# Nanobody design review: a cupin type-2 domain protein

The target was the cupin type-2 domain-containing protein from Desulfobacteraceae bacterium 4484_190.2.

Target sequence: MSGFKVIKKKEARIFFEGKEMCREYVTTDKITFGTSRLFPGEEGAVDPGHSEAHEVFFVVRGKAVMTNENGLFVELEEGDALLVAENVPHKIINISSEITVLSWSCAPKP

Starting nanobody, numbered sequentially: EVQLQASGGGLVQPGGSLRLSCAASGITTNIDTMSWYRQAPGKQREVVATISSDGDTAYQDSVEGRFTISRDMAKNTVYLQMNSLKPEDTAVYFCNASRGKGGELQYWGQGTQVTVSS

The two are predicted to dock like this:
């Protein structure tokens, strides 16, 4: 067995969370991985968080705000990473005039 | 329980059109995405078109401009209008309903065969 598995873009599962268009490439017991795209000014739906997993976001392109819907927000620029602890509600907002793309990963699978 | 009934496949010449339908029953309120996938023999299943509950759409590059996904909320039905069909569109087409990351809430319909040949 090769131990390498290539996942083509067209093989990823597409789903939406609000206006956030998500491509989920990997789902194993140990990890998930995908990408999200938001057009300027768009926002995703509130993710209630994951009781058994951490989630990391990485800004591939653009800028975003991550908010917990409770007055806390952090701004993320291209190249920034954000760790979201267990059970932290969150929502992404594209605050830029450009398309924002993030990658995300949960470990273990939520 | 959620059930998805896909129909509308058939044999068509290159350049022709087909309209696929996927009727959903037993849907609660937790499904936020419906999609069409396809699988040709010996190939991996691939996403063709996706529509959100708000009507936002996404398409595979090879079908954009030729295929249109739509839904009729009153009938709980999702459609795929396929125009300018090519032999490489030949596949079994499946509809899917899902919600959220990790794919825990996914439902698949039985496939419907689309064959494009002269």
């Amino acid at each position: 067995m090769s131990g390498f598995k290539v996942i083509k873009k067209k093989e990823a599962r597409i789903f939406f969370e609000g206006k956030e268009m998500c491509r989920e490439y990997v789902t194993t017991d140990k990890i998930t991985f995908g990408t999200s795209r938001l057009f300027p000014g768009e926002e995703g739906a509130v993710d209630p968080g994951h009781s058994e997993a951490h989630e990391v976001f990485f800004v591939v392109r653009g800028k975003a705000v991550m908010t917990n819907e409770n007055g806390l927000f952090v701004e993320l620029e291209e190249g920034d990473a954000l760790l979201v602890a267990e059970n932290v509600p969150h929502k992404i907002i594209n605050i830029s005039s450009e398309i924002t793309v993030l990658s995300w990963s949960c470990a273990p699978k939520p | 329980e959620v059930q998805l009934q896909a129909s509308g496949g058939g044999l068509v010449q290159p350049g022709g059109s087909l309209r696929l339908s996927c009727a959903a029953s037993g849907i609660t309120t937790n499904i936020d995405t419906m999609s069409w996938y396809r699988q040709a023999p010996g190939k991996q299943r691939e996403v063709v078109a996706t529509i959100s509950s708000d009507g936002d759409t996404a398409y595979q590059d090879s079908v954009e401009g030729r295929f249109t996904i739509s839904r009729d909320m009153a009938k709980n039905t999702v459609y795929l209008q396929m125009n300018s069909l090519k032999p490489e569109d030949t596949a079994v087409y499946f509809c899917n309903a899902s919600r959220g990351k990790g794919g825990e809430l996914q439902y698949w319909g039985q496939g419907t065969q689309v064959t494009v040949s002269s």

All structures and binding outcomes here were computed, and none rests on a measured affinity.

## The target strand from Arg13 to Phe16

The first candidate was D32N + A58F. In the binder, Asp32 of CDR1 only grazed target Phe16, and Ala58 of CDR2 lay against target Ile14 and Met21. The pair was expected to be a stronger binder and became the baseline. Asn32 hydrogen-bonded to the target's Phe16 backbone, Phe58 extended its reach to target Arg23, and binder Tyr37 gained a hydrogen bond to the target's Ile14 backbone. Either the amide or the larger hydrophobic surface could have helped.

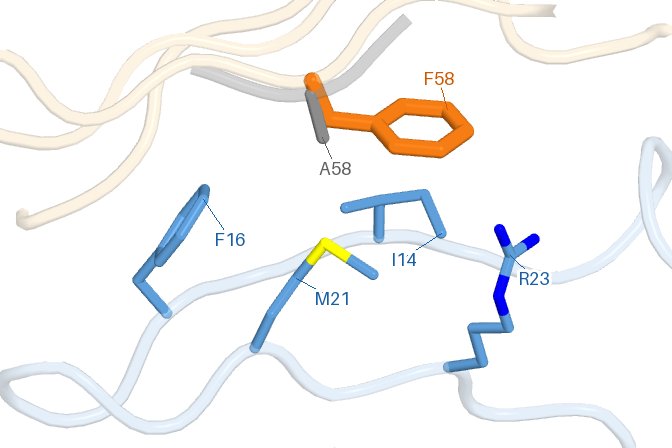
A58F beside target Ile14, Phe16, Met21 and Arg23, with the old side chain gray, the new one orange and the target's residues blue. Dashes in these pictures mark polar contacts in a single prediction; the text follows the consensus of the predictions, so the two can differ.

T33V + S98Y came next. Binder Thr33 rested on target Phe15 and hydrogen-bonded to the Phe16 backbone, while Ser98 of CDR3 brushed target Arg13 and Phe15. A much weaker binder was expected. No reliable binding mode emerged, but valine lacks threonine's hydroxyl, and tyrosine may have been too large for position 98.

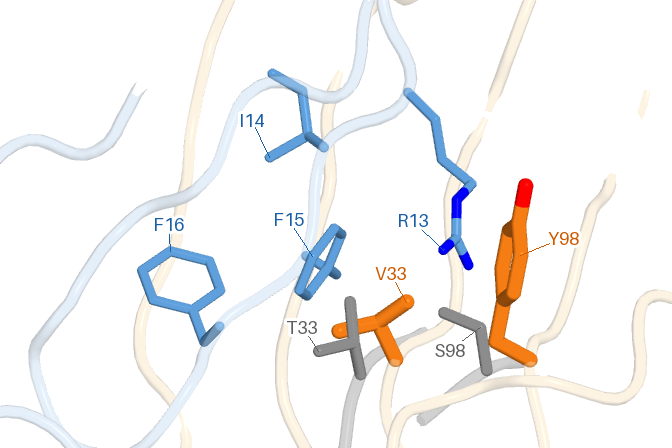
T33V + S98Y near target Arg13, Ile14, Phe15 and Phe16.

T57A + F58L + S98W + G103S replaced Phe58, on target Ile14, Met21 and Arg23, and three residues with marginal contacts: Thr57 with target Phe16, Ser98 with Arg13 and Phe15, and Gly103 with Arg13 and Glu24. This candidate was expected to be far weaker. It could not be placed on the target with confidence, leaving bulk at 98 as only one suspect.

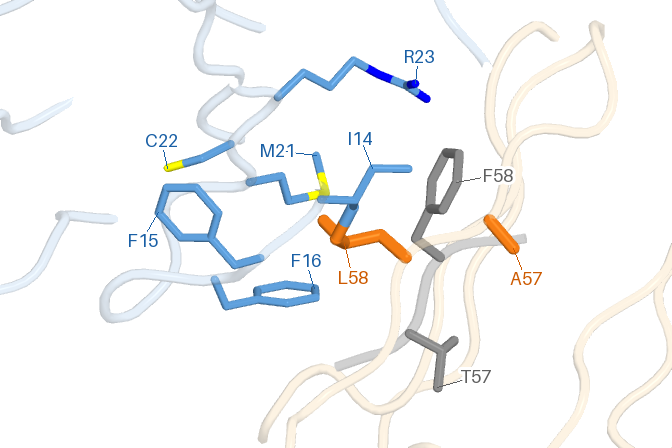
F58L and T57A with target Ile14, Phe15, Phe16, Met21 and Arg23.

## CDR3 and the CDR2 edge

In G100W + K101S, the binder's Gly100 had made backbone hydrogen bonds to target Arg13 and Glu17, while Lys101 lay on target Phe15 and Trp104 and formed a salt bridge with Glu55. Expected binding was about unchanged, and the baseline stayed. Trp100 leaned on target Glu17 and binder Tyr37 reached Arg13, but Ser101 held no lasting contact and binder Gly102 lost its bond to target Glu24. Gains may have offset losses, or the lysine may have mattered less than its contacts suggested.

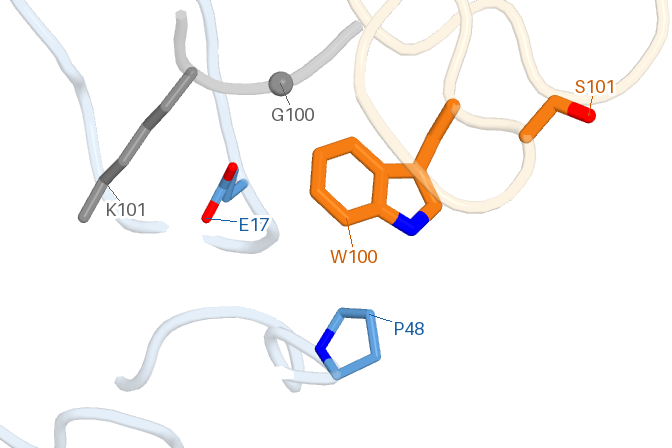
K101S and G100W near target Glu17 and Pro48, with the old binder laid onto the new pose.

N30S + S53N + D54L + L105G changed four binder residues, spread over all three CDRs, that had no persistent target contact. The result was expected to be a stronger binder, and all four were carried forward. Leu54 settled against target Gly18, and Gly105 skimmed Arg13. That arginine also gained contact with binder Tyr37 and a hydrogen bond from the Gly102 backbone. Extra hydrophobic cover or a more accommodating CDR3 could explain the gain.

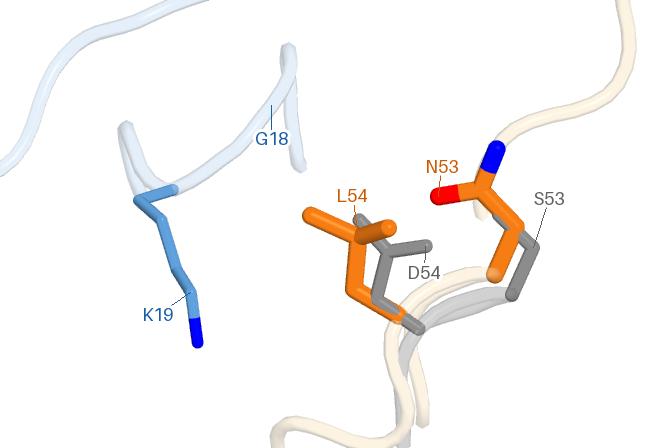
D54L and S53N near target Gly18 and Lys19.

T33V + T50Y + D56G + G102H altered four contact residues. Thr33 held target Phe15 and the Phe16 backbone, Thr50 lay on Ile14 and Phe16, Asp56 touched Phe16 and paired with Lys19, and the Gly102 backbone bonded to Arg13 and Glu24. The candidate was expected to be a far weaker binder. With no trustworthy structure of the complex, the lost hydroxyl, lost charge and added bulk could not be separated.

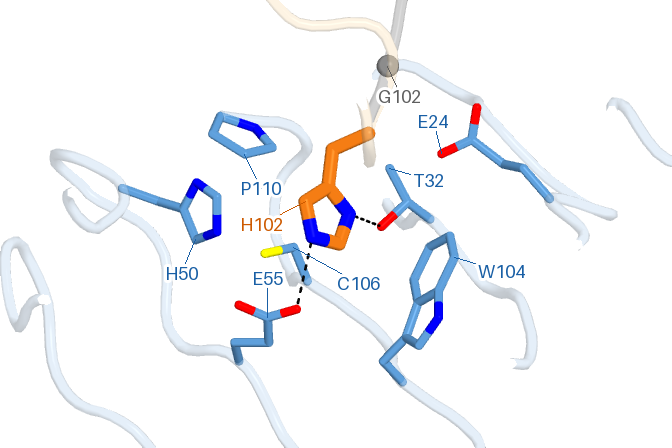
G102H among target Glu24, Thr32, His50, Glu55, Trp104, Cys106 and Pro110.

## Around target Phe15 and Arg13

T33F + Q106H exchanged binder Thr33, on target Phe15 and the Phe16 backbone, and Gln106, which lay along target Arg13. Much weaker binding was expected. Phe33 kept the Phe15 contact without the hydrogen bond, and His106 hardly reached Arg13. Binder Asn32 also lost its backbone partner, and Glu46 its salt bridge to target Lys10. A ring at 33 may have pushed CDR1 off the strand.

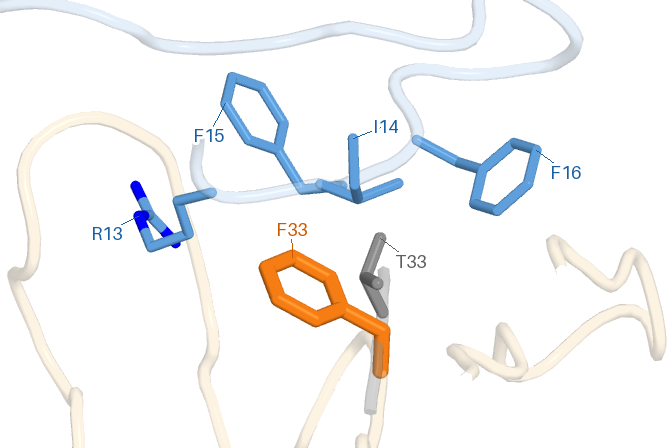
T33F beside target Arg13, Ile14, Phe15 and Phe16.

F58W + N96Y + S98E + Q106Y changed Phe58, on target Ile14, Met21 and Arg23, along with three neighbors of target Arg13. Asn96 grazed that arginine, Gln106 rested on it, and Ser98 now hydrogen-bonded to it while touching Phe15. The combination was expected to be a far weaker binder. Tyr96 met Arg13 and Glu98 formed a salt bridge with it, but binder Tyr37, Gly100 and Tyr106 all let go of it, and Trp58 missed Arg23. The larger residues possibly disturbed an arrangement that already suited the arginine.

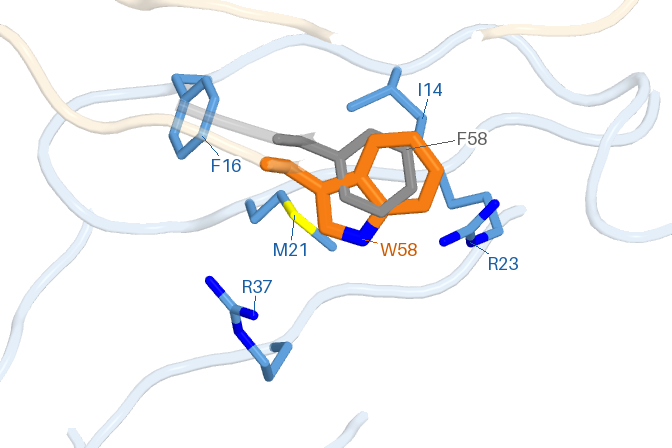
F58W with target Ile14, Phe16, Met21, Arg23 and Arg37.

In T33G + S52E, Thr33 again started on target Phe15 and the Phe16 backbone, and binder Ser52 on Phe16. This pair was expected to bind much more weakly. Gly33 made no stable contact, so bulk alone could not account for trouble at this position. Glu52 gained a salt bridge to target Lys19, while binder Leu54 left Gly18 and Asp56 left Phe16. The new charge pair apparently could not make up for the losses.

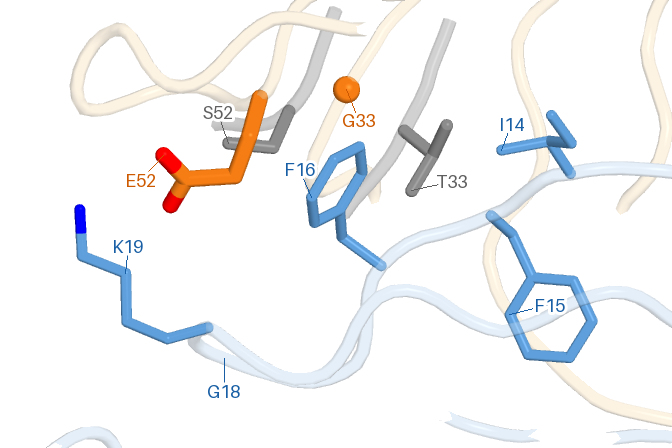
S52E and T33G near target Ile14, Phe15, Phe16, Gly18 and Lys19.

## Around target Phe16 and Ile14

N32Q + S52D lengthened Asn32, which bonded to the target's Phe16 backbone, and put a charge in place of Ser52, which touched the same residue. A weaker binder was expected. Gln32 only brushed target Phe16 and Glu17, Asp52 kept the Phe16 contact, and binder Leu54 lost Gly18. The extra methylene probably misplaced the amide, though a carboxylate beside an aromatic residue may also have cost something.

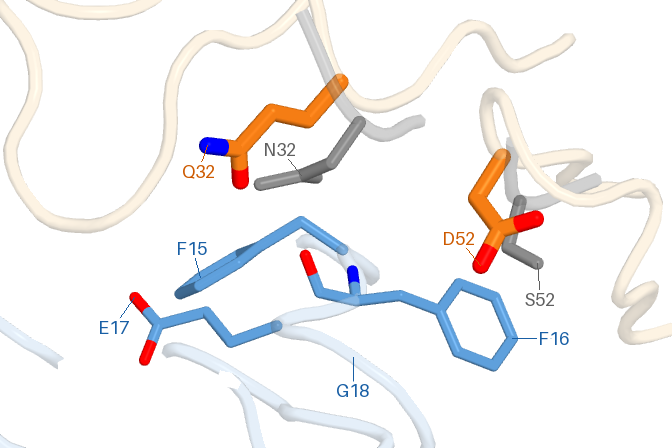
N32Q + S52D beside target Phe15, Phe16, Glu17 and Gly18.

S52P + F58L replaced Ser52, on target Phe16, and Phe58, on target Ile14, Met21 and Arg23. The candidate was expected to be about as strong a binder as the baseline, which was kept. Both new residues lay against Phe16, while binder Thr50 and Asp56 lost that contact and the salt bridge to target Lys19 disappeared. Binder Gly105 gained a backbone bond to Arg13. This face seemed to tolerate another nonpolar arrangement, with no strict need for a ring at 58.

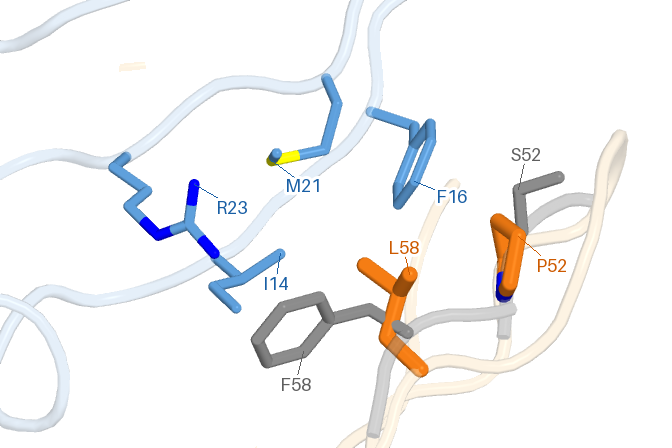
F58L and S52P with target Ile14, Phe16, Met21 and Arg23.

## CDR3 and CDR1 against the strand

S98R + G102P removed Ser98, which bonded to target Arg13 and touched Phe15, and Gly102, whose backbone bonded to Arg13 and Glu24. The expectation was a far weaker binder. Arg98 kept only Phe15, and Pro102 lay on target Phe15 and Trp104 without either hydrogen bond. Binder Gly100 also lost Arg13, and the framework's hold on target Lys10 loosened. Proline has no backbone NH and restricts the loop, while arginine may have repelled Arg13.

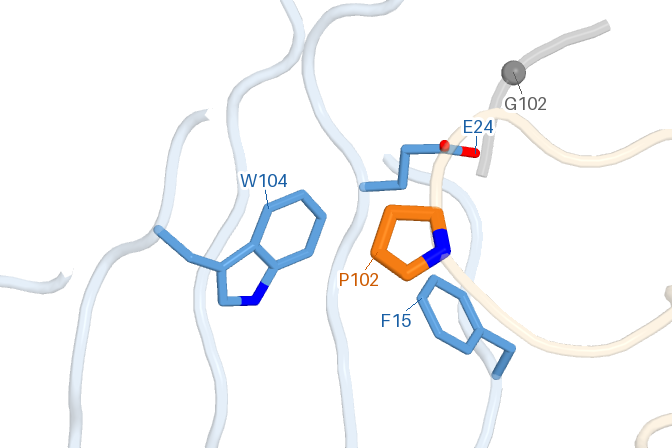
G102P near target Phe15, Glu24 and Trp104, with the old binder laid onto the new pose.

T33Y + S35I enlarged Thr33, on target Phe15 and the Phe16 backbone, and Ser35, which just reached target Ile14. The candidate was expected to be much weaker. No dependable complex was obtained, perhaps because the two larger side chains kept CDR1 from approaching the strand.

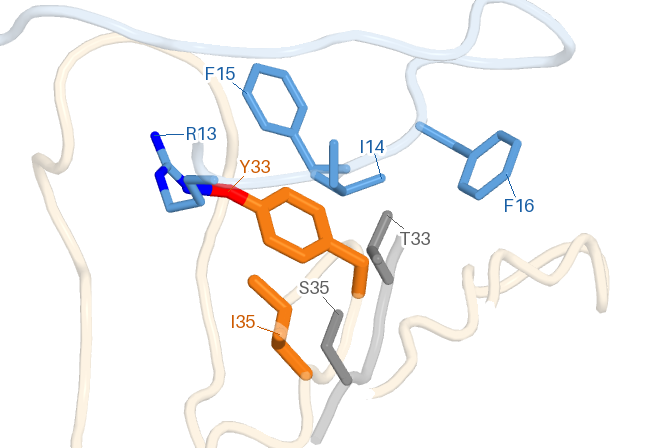
T33Y + S35I near target Arg13, Ile14, Phe15 and Phe16.

## The target's Gly18–Lys19 loop and its neighbors

T50L + L54D changed binder Thr50, on target Ile14 and Phe16, and returned Leu54, on target Gly18, to aspartate. Binding was expected to be far weaker. Leu50 kept both partners, and Asp54 had no regular contact. That small change did not explain so large a drop, especially as earlier baselines had carried Asp54. Leucine may have fitted position 50 poorly.

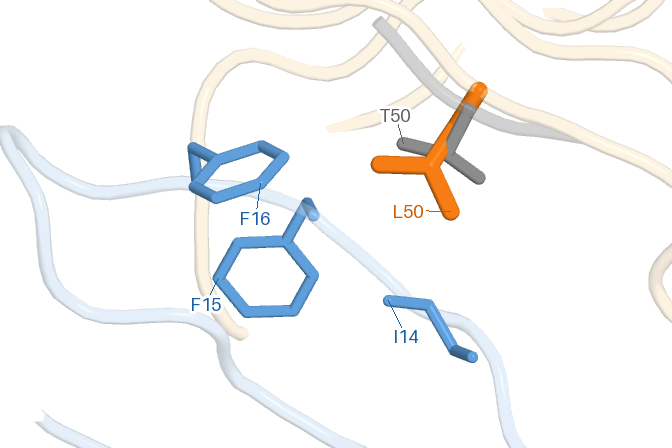
T50L beside target Ile14, Phe15 and Phe16.

N32R + T33M + K101R + Q106N replaced both CDR1 residues bonded to the target's Phe16 backbone, with Thr33 also touching Phe15. It also changed Lys101, on target Phe15, Trp104 and Glu55, and Gln106, on Arg13. This was expected to be a weaker binder. Arg101 added a salt bridge to target Asp47, and Asn106 stayed on Arg13. Arg32 lost contact, however, and Met33 lay on Phe15 and Phe16 without hydrogen bonding. The missing backbone bonds plausibly outweighed the new charge pair.

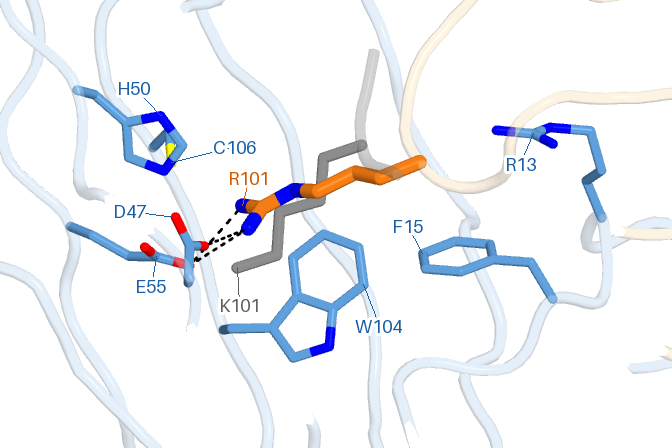
K101R among target Arg13, Phe15, Asp47, His50, Glu55, Trp104 and Cys106.

D56H + S98E exchanged Asp56, which touched target Phe16 and formed a salt bridge with Lys19, and Ser98, on target Arg13 and Phe15. A far weaker binder was expected. His56 kept its neighbors but not the bridge, and Glu98 paired with Arg13, while binder Gly102 lost Arg13 and Leu54 lost Gly18. Since the Lys19 bridge had disappeared once before without a net penalty, glutamate at 98 seemed the likelier cause.

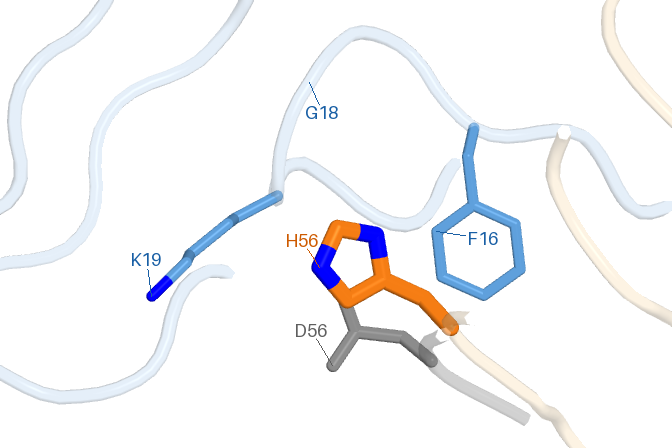
D56H beside target Phe16, Gly18 and Lys19.

## The target's strand backbone and Thr27

T33S + G103A removed a methyl group from Thr33, on target Phe15 and the Phe16 backbone, and added one to Gly103, which grazed target Thr27. The candidate was expected to be a stronger binder and became the baseline. Ser33 kept both interactions, and Ala103 still only skimmed Thr27. Binder Ser35 and Thr50 gained hydrogen bonds to the target's Ile14 backbone, and Asn32 pressed against Phe16. The smaller hydroxyl side chain may have let the strand sit closer, though it was not tested alone.

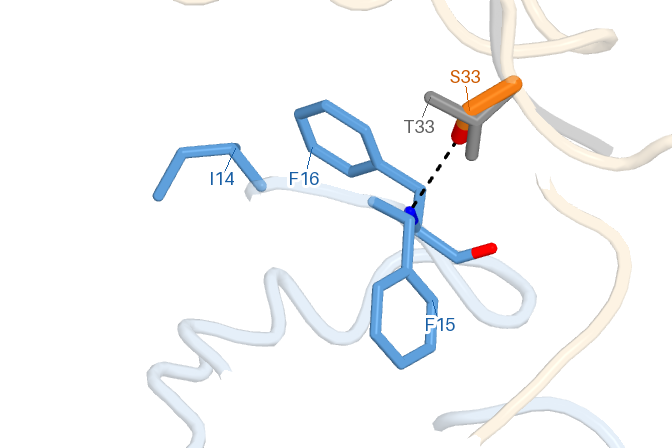
T33S beside target Ile14, Phe15 and Phe16.

N96H + A103L enlarged two binder residues in faint contact with target Arg13 and Thr27, respectively. Little change in binding was expected, and the baseline stood. His96 and Leu103 each met their partner more fully, but binder Ser35 lost its bond to the Ile14 backbone and Leu54 lost its contact with target Lys19. The changes may have canceled out.

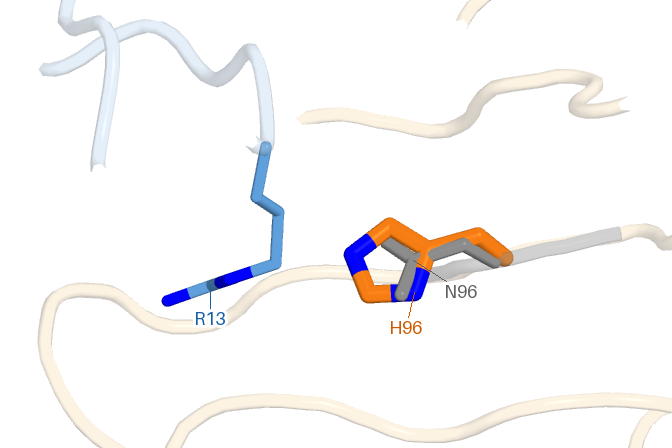
N96H next to target Arg13.

## What the target wants from a binder

The best design carried N30S + D32N + T33S + S53N + D54L + A58F + G103A + L105G. It was expected to be a far stronger binder than the starting nanobody, and its interface was predicted with confidence.

Final sequence: EVQLQASGGGLVQPGGSLRLSCAASGITTSINSMSWYRQAPGKQREVVATISNLGDTFYQDSVEGRFTISRDMAKNTVYLQMNSLKPEDTAVYFCNASRGKGAEGQYWGQGTQVTVSS

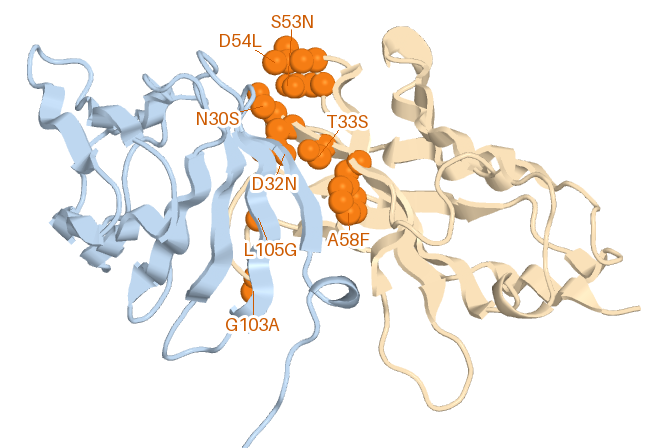
The whole final complex, with the target pale blue, the binder pale orange and side chains that differ from the start as orange spheres.

The predictions favored short polar side chains facing the target's Ile14–Phe16 backbone: binder Asn32, Ser33, Ser35 and Thr50, joined by framework Tyr37. Position 33 appeared to need a small residue with a hydroxyl, as every candidate with valine, glycine, methionine or an aromatic residue there was expected to be weaker. Nonpolar residues suited the flanks, with Phe58 over target Ile14, Met21 and Arg23, and Leu54 against Gly18 and Lys19.

Around target Arg13, the favored arrangement was Ser98, Gln106 and the backbones of Gly100 and Gly102. Binder Gln44, Glu46 and Val47 held the target's Lys10–Glu11 region but were never varied. The salt bridges from binder Asp56 to target Lys19 and from Lys101 to Glu55 remained in the best design, although each could be lost in a candidate of similar predicted strength.

The predictions argued against larger or charged residues at 98, bulk at 50, acids at 52, replacing Gly102, and adding salt bridges at the cost of backbone hydrogen bonds. Every substitution came with at least one other, so these preferences are inferences from combinations.